Shaping an antibody Fv against cystatin-B

The target is cystatin-B from Clupeocephala: MLCGGTSQAKEADQEIQQLCDSMKPHAEQKAGKTYDVFTARSYKTQVVAGTNYFIKVHVGGDDHVHLRVHKQLPCNGGETSLSAMQQSKTHHDPIEFF

The starting Fv, with its heavy (HC) and light (LC) variable domains, is: VH: QVQLVQSGAEVKKPGSSVKVSCKASGGIFGDLLLSWVRQAPGQGLEWMGSIIPALGTANYAQKFQGRVTITADESTSTAYMELSSLRSEDTAVYYCAREGLLNTYHWGQGTLVTVSS VL: DIQMTQSPSSVSASVGDRVTITCRASQGIGNIFNWYQQKPGKAPKLLIYAASSLQSGVPSRFSGSGSGTDFTLTISSLQPEDFATYYCQQPRSGWTFGQGTKVEIK

A model of the two together, with the target as the first chain:
């Protein structure tokens, strides 16, 4: 592992689900639709100036989205933002950095 | 729910060292800031240092530079703080605190370290 | 090092009183600033982050204001469970806490 040992996909937990819940309105705005199901499945991390979280989220049926969420370091305010999104993924689609 | 569980209370003699552990429950450990803060009896909160476990490099308060070592083991989701050359004024409750994702901090229960002859 | 100077060191107040606590940073820190509450034998609890944002689950009688170097915590109507010690904190460059303000029953 070259990037801090956190590049393997991990199963989402309650903390990741809470992050996804806070991002849901922003994801709906980017997608132009509402989601009745918004369940985090798995994620990868990328440590930069802060951390990018790449999260696989189930949105109903076999349909998934991948979110890129940036978390600032505390010294920069510690805020989170939805910086990018990929639609029309399946549960088999691997999480890739984008 | 995030929980931080610290090792138990210790009684130490002057000149020795203490190593306090802080185990995080849940999957998020390596990417978030984890800090050590102490509080002497009747006194305020005093930051000792912080680490982002995935990066491995700790940042220390100037007062503790040279006496404190902060480390983390991602495989066990555990952080450690070691304070050397203990003196009676090092008697305190030692807390770990981990940054949360949504602008919060999760605190351990605290570890009392008593330094006495 | 960024020093955080908190005042007053203690407040004697009654239930229902308005309590104001101030904190001054030795240099500008924008809104990268927090308030904590601590009760005896317990870890600190985050009340306010980003100078003015109320943490989830914290009663609305707590509010924070300020930016740059001067910050204020206000409790609009003190309740029995609010008797505690309050700390300001900057996480901008390392961490620094104010010395604390003890709010106690008059």
């Amino acid at each position: 592992m070259l990037c801090g040992g956190t590049s393997q996909a991990k199963e989402a937990d309650q903390e990741i689900q809470q992050l996804c819940d806070s991002m849901k309105p922003h994801a709906e705005q980017k997608a132009g639709k509402t989601y009745d199901v918004f369940t985090a499945r798995s994620y990868k991390t990328q440590v930069v100036a802060g951390t990018n979280y790449f999260i696989k989220v189930h949105v109903g049926g076999d349909d998934h989205v991948h979110l890129r969420v940036h978390k600032q370091l505390p010294c920069n305010g510690g805020e989170t933002s939805l910086s990018a999104m990929q639609q029309s993924k399946t549960h088999h689609d691997p999480i890739e950095f984008f | 729910q995030v929980q931080l569980v610290q090792s138990g209370a210790e009684v130490k003699k002057p000149g020795s060292s203490v190593k306090v552990s802080c185990k995080a429950s849940g999957g998020i450990f390596g990417d978030l800031l984890l800090s050590w803060v102490r509080q002497a009896p009747g006194q305020g909160l005093e930051w000792m240092g912080s680490i982002i476990p995935a990066l491995g490099t700790a940042n220390y308060a100037q007062k503790f530079q040279g006496r404190v070592t902060i480390t983390a083991d991602e495989s066990t989701s555990t952080a450690y703080m070691e304070l050397s050359s203990l003196r009676s004024e090092d008697t305190a409750v030692y807390y770990c605190a981990r940054e949360g994702l949504l602008n919060t901090y999760h605190w351990g229960q605290g570890t009392l370290v008593t330094v006495s002859s | 090092d960024i020093q955080m100077t908190q005042s007053p060191s203690s407040v004697s107040a009654s239930v229902g009183d308005r309590v104001t606590i101030t904190c001054r940073a030795s240099q500008g820190i924008g809104n990268i600033f927090n308030w904590y509450q601590q009760k005896p034998g317990k870890a600190p609890k985050l009340l306010i982050y980003a100078a003015s944002s109320l943490q989830s689950g914290v009663p609305s009688r707590f509010s924070g204001s300020g930016s740059g170097t001067d910050f204020t915590l206000t409790i609009s109507s003190l309740q029995p469970e609010d008797f505690a010690t309050y700390y300001c904190q900057q996480p901008r460059s390392g961490w620094t806490f104010g010395q604390g303000t003890k709010v106690e029953i008059k």

The site spans a target helix (Glu15, Ile16, Gln18, Leu19, Ser22), neighbouring strands (Thr45, Val47, Thr51, Tyr53, Lys71) and a loop carrying Pro74, Cys75 and Asn76. Numbering is sequential along each chain. Binder residues are marked HC or LC, and unmarked residues belong to the target. Each mutant is made from, and compared with, the best design so far, called the template. All structures and binding effects here are computed, and would take experiments to confirm.

Q: How does HC G26K/I28V/N103W compare with the starting design?

A: Predicted affinity falls. In the template, HC Gly26 grazes Asp13, HC Ile28 rests on Ile16, and HC Asn103 hydrogen-bonds to the Gly78 backbone. The mutant has no reliable pose, so lost packing from the shorter valine and crowding by the larger residues are only possibilities.

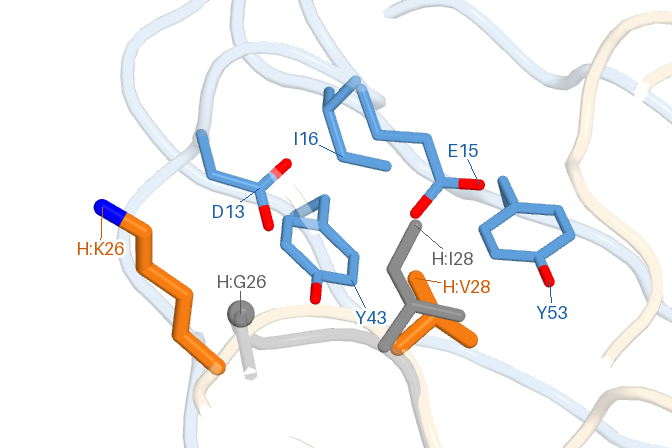
HC I28V and G26K near Asp13, Glu15 and Ile16, with old side chains gray, new ones orange and target residues blue. Dashes in these pictures mark polar contacts in a single prediction; the discussion ignores those that don't recur across predictions.

Q: What is the effect of HC D31Y/L102Q with LC P91Q?

A: Predicted binding is essentially unchanged, and the template stays. HC Tyr31 gives up the aspartate's hydrogen bonds to Thr45 and Thr51 but lies against Val47 and Thr51. HC Gln102 keeps the leucine's packing on Gln18 and Leu19 and adds a hydrogen bond to Ser22, while LC 91 remains peripheral. Gains and losses may cancel.

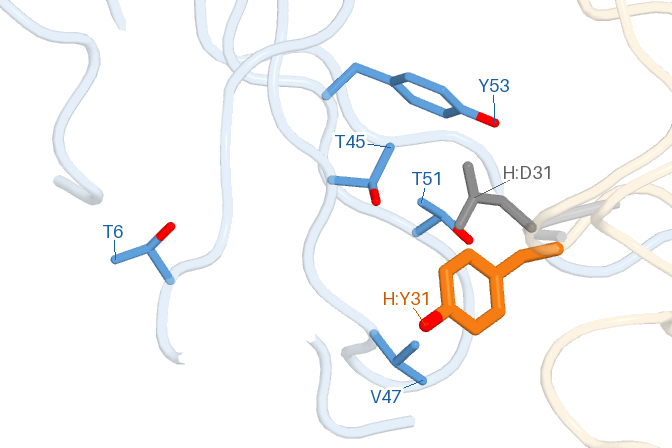
HC D31Y beside Thr45, Val47 and Thr51.

Q: How does HC I28V/G100D fare?

A: It is less likely to bind, by the model, and its placement is uncertain. HC Gly100 in CDR-H3 ordinarily bonds to Lys71 through its backbone, and may have little room for a side chain. Valine again shortens the HC residue that meets Ile16, so either replacement could be responsible.

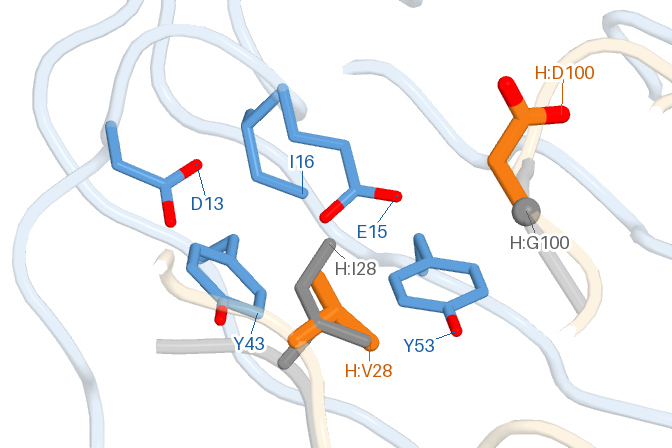
HC I28V and G100D, with Glu15, Ile16 and Tyr43 drawn.

Q: What follows from HC D31E with LC P91Y?

A: Predicted affinity rises sharply, and this mutant becomes the template. HC Glu31 keeps the hydrogen bond to Thr45 and the packing on both threonines, though not the backbone bond to Thr51. LC Tyr91 settles on Pro74, which the proline only brushed, and HC Leu101 gains contact with Lys71. Aromatic rings pair well with proline, a plausible benefit, but the replacements are not tested separately.

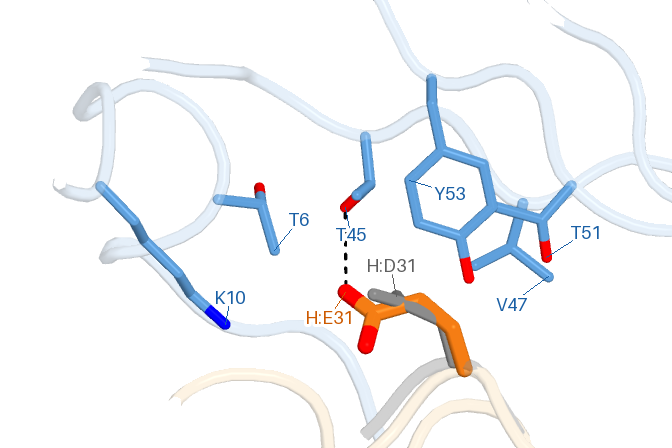
HC D31E near Lys10, Thr45 and Thr51.

Q: What does HC I28F/E99M do?

A: It is predicted to be severely damaging, with no trustworthy pose. HC Ile28 fits against Glu15, Ile16 and Tyr43, where a ring may be too bulky. HC Glu99 lies against Lys71 and Pro74 and forms a salt bridge with the lysine, which neutral methionine cannot do.

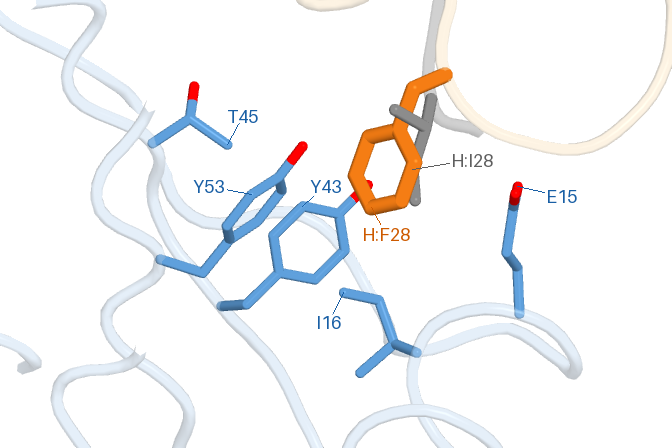
HC I28F among Glu15, Ile16 and Tyr43.

Q: What happens with HC L101R/H106K?

A: There is a large predicted loss, and the model cannot place the mutant with confidence. HC Leu101 nestles among Glu15, Leu19, Tyr53 and Lys71, whereas HC His106 only skirts Glu15. Arginine would probably bury a positive charge beside Lys71, in a spot suited to a nonpolar side chain.

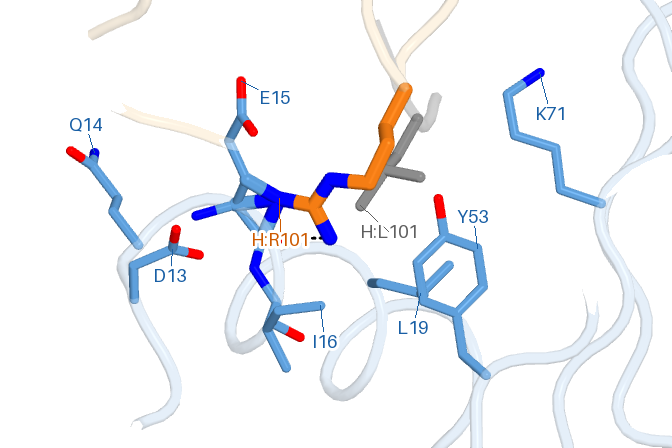
HC L101R with Glu15, Leu19, Tyr53 and Lys71.

Q: How does HC L55Y/G100W/L102N compare?

A: Predicted binding is greatly reduced, and no dependable pose emerges. HC Leu55 is only marginally in contact with Val47. Tryptophan at HC 100 may crowd the backbone's approach to Lys71, and asparagine at HC 102 may be too short to cover Gln18 and Leu19.

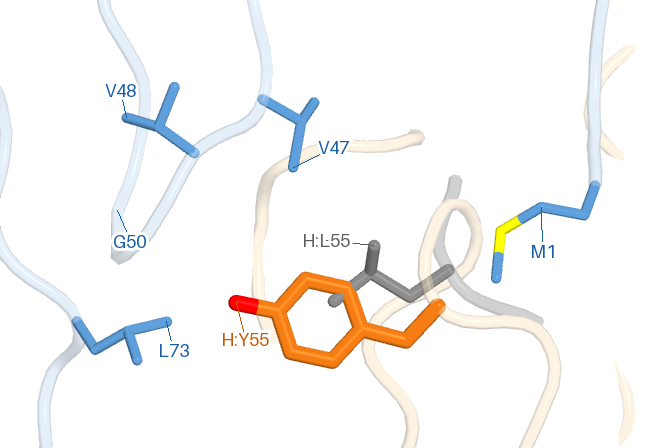
HC L55Y near Val47 and Val48, with the mutant laid onto the template's pose.

Q: What comes of HC A54Y/L102W?

A: Predicted affinity falls. HC Tyr54 lies on Gly4 and Val47, where alanine hardly reached the valine, and HC Trp102 still covers Gln18 and Leu19. However, Lys71 loses both its packing with HC Leu32 and its bond to the HC Leu101 backbone. Extra bulk at the edges may unseat the centre.

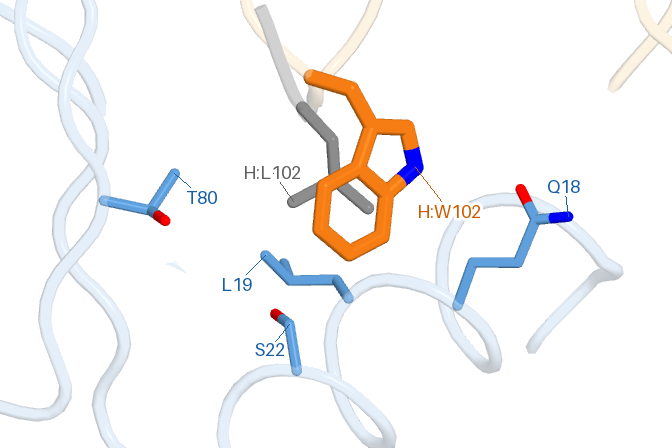
HC L102W beside Gln18, Leu19 and Ser22.

Q: What is the result of HC L33R with LC Y91W?

A: The mutant is far less likely to bind, by the model. Both positions still touch Pro74, but HC Glu99 loses its salt bridge and packing with Lys71, and HC Gln1 no longer bonds to Gln14. The arginine might compete for HC Glu99, or the larger ring might shift the fit.

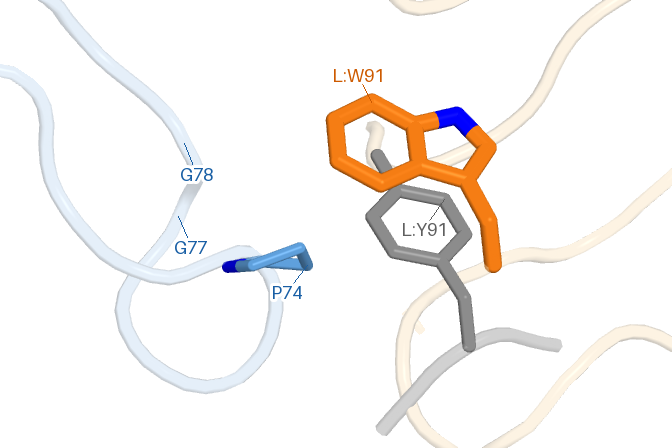
LC Y91W near Pro74, Gly77 and Gly78.

Q: How does HC G27E/R98H with LC R92L perform?

A: This is a predicted loss. HC Glu27 lacks the glycine's backbone bonds to Lys10 and Asp13, and brings a negative charge near Glu11 and Asp13. HC His98 forfeits the arginine's salt bridge with Glu15, and LC Leu92 drops the hydrogen bonds to Cys75 and Asn76. Any of these could contribute.

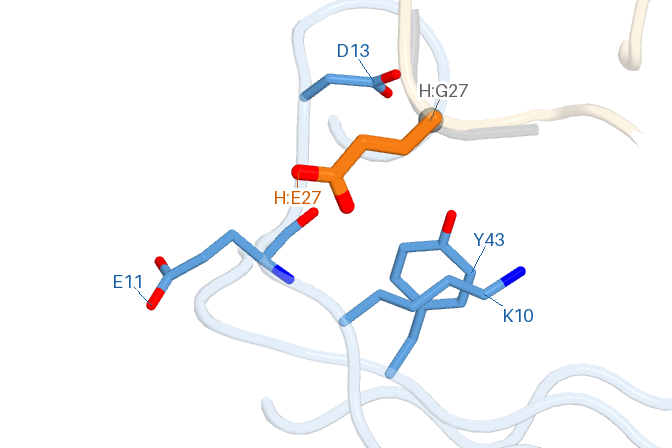
HC G27E near Lys10, Glu11 and Asp13.

Q: What about HC L33E/L101I with LC R92K?

A: Predicted binding is improved, making this the new template. HC Glu33 meets Pro74 as leucine did. HC Ile101 keeps the leucine's partners and adds a backbone bond to Glu15, while HC Leu102 extends to Ser22. A snugger fit on the helix may explain the gain. LC Lys92 loses the bonds to Cys75 and Asn76, suggesting that they are dispensable.

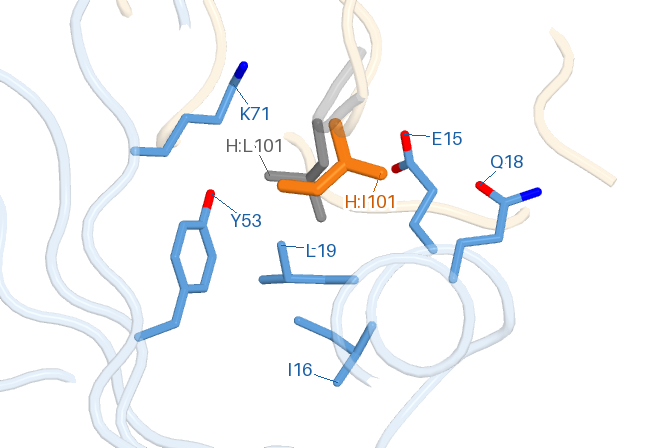
HC L101I among Glu15, Leu19, Tyr53 and Lys71.

Q: What does HC I101D/Y105I change?

A: Predicted affinity falls steeply, and the pose becomes unreliable. HC Tyr105 has only a glancing contact with Pro74, so suspicion rests more on HC Asp101, which puts a charge where isoleucine met Leu19 and Tyr53. The earlier arginine mutant fits the same inference.

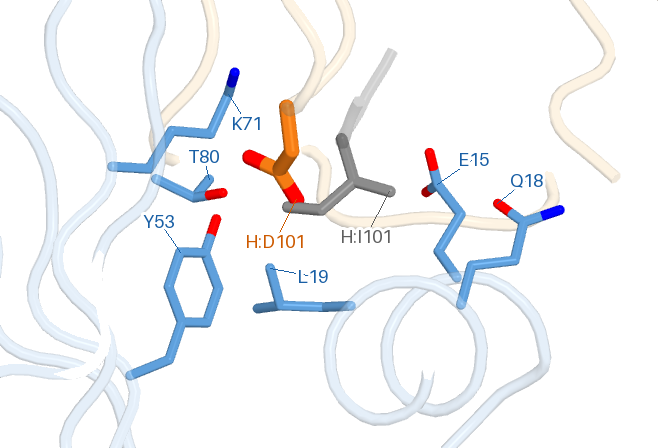
HC I101D near Glu15, Leu19 and Tyr53, with the mutant laid onto the template's pose.

Q: How does HC G27S with LC F33L/Y91N fare?

A: It is predicted to be tolerated, with no real change, so the template stays. HC Ser27 hydrogen-bonds to Lys10, Glu11, Asp13 and Tyr43, where glycine made only faint contact. LC Asn91 gives up the ring's packing on Pro74, and neither residue at LC 33 steadily touches the target. The new bonds may offset the lost packing.

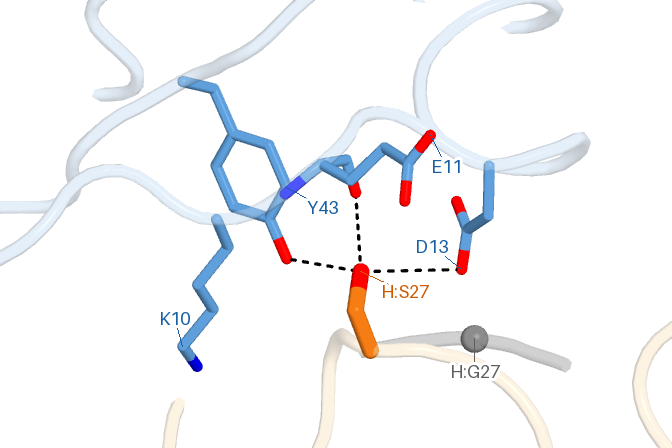
HC G27S with Lys10, Glu11, Asp13 and Tyr43, the template being laid onto the mutant's pose.

Q: What happens when HC E31D/I101L restores the starting residues?

A: Predicted binding is reduced. In this template HC Glu31 forms a salt bridge with Lys10 and a hydrogen bond to Thr45, and the shorter aspartate makes neither, though it regains the backbone bond to Thr51. HC Leu101 matches the isoleucine's contacts, but HC Leu102 leaves Ser22. The glutamate's reach is the likelier explanation, without being isolated.

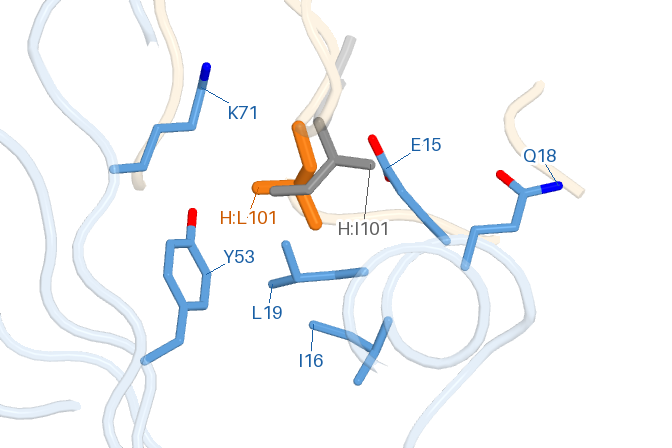
HC I101L among Glu15, Leu19, Tyr53 and Lys71.

Q: What is the effect of HC E31D/Y105F with LC Y91F?

A: The combination is predicted to be very damaging and yields no credible pose. Aspartate again shortens the side chain reaching Lys10 and Thr45. HC Tyr105, just touching Pro74, and LC Tyr91, resting on it, each lose only a hydroxyl. The known contacts do not explain so large a drop.

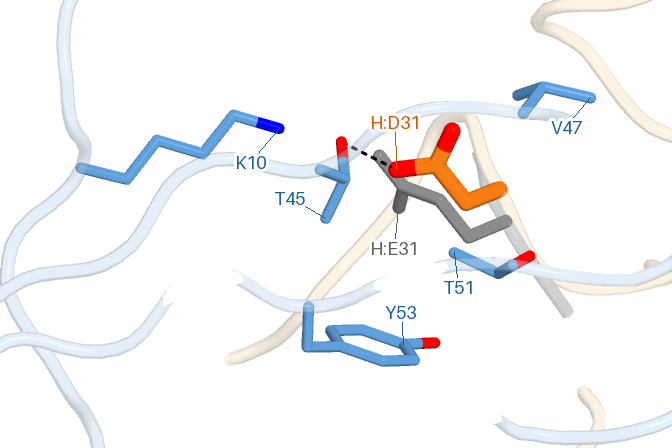
HC E31D near Lys10, Thr45 and Thr51.

Q: How does HC L55S/H106F compare?

A: It is predicted to be advantageous and becomes the template. HC Ser55 abandons the leucine's contact with Val47, and HC Phe106 grazes Glu15 just as histidine did. The contacts offer no explanation for the gain.

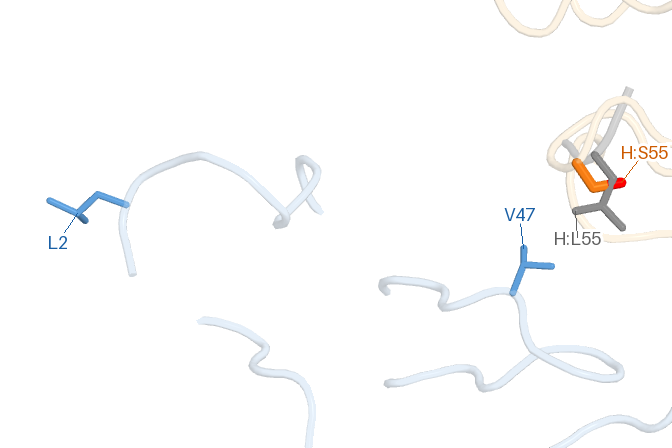
HC L55S with Leu2 and Val47.

The best design overall carries HC D31E/L33E/L55S/L101I/H106F and LC P91Y/R92K. It has a confidently modelled interface and a large predicted gain over the start.

Its sequence is: VH: QVQLVQSGAEVKKPGSSVKVSCKASGGIFGELELSWVRQAPGQGLEWMGSIIPASGTANYAQKFQGRVTITADESTSTAYMELSSLRSEDTAVYYCAREGILNTYFWGQGTLVTVSS VL: DIQMTQSPSSVSASVGDRVTITCRASQGIGNIFNWYQQKPGKAPKLLIYAASSLQSGVPSRFSGSGSGTDFTLTISSLQPEDFATYYCQQYKSGWTFGQGTKVEIK

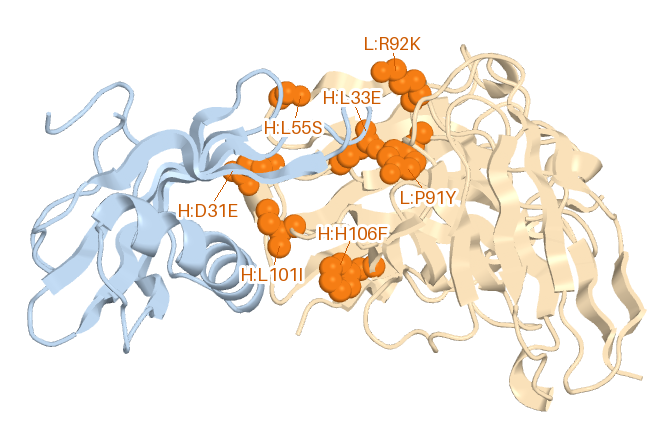
The whole final complex, with the target pale blue, the binder pale orange and side chains that differ from the start as orange spheres.

Against this target, the predictions favor an aliphatic residue at HC 101, set among Glu15, Leu19, Tyr53 and Lys71. Salt bridges flank it, from HC Arg98 to Glu15 and from HC Glu99 to Lys71, with glycine kept at HC 100. HC Ile28 and Leu102 cover the helix, although glutamine at HC 102 appears in a tolerated mutant. At HC 31, glutamate is favored over aspartate, apparently for its reach to Lys10 and Thr45. HC Glu33 and LC Tyr91 meet Pro74, though the ring may be expendable when bonds are gained elsewhere. Packing on Val47 and hydrogen bonds from LC 92 seem optional.

The predictions disfavor mutants with a charge at HC 101, a side chain at HC 100, a resized HC 28, a broken salt bridge to Glu15 or Lys71, or tryptophan at HC 102 or LC 91. Every replacement is tested alongside others, so these preferences remain inferences from combinations.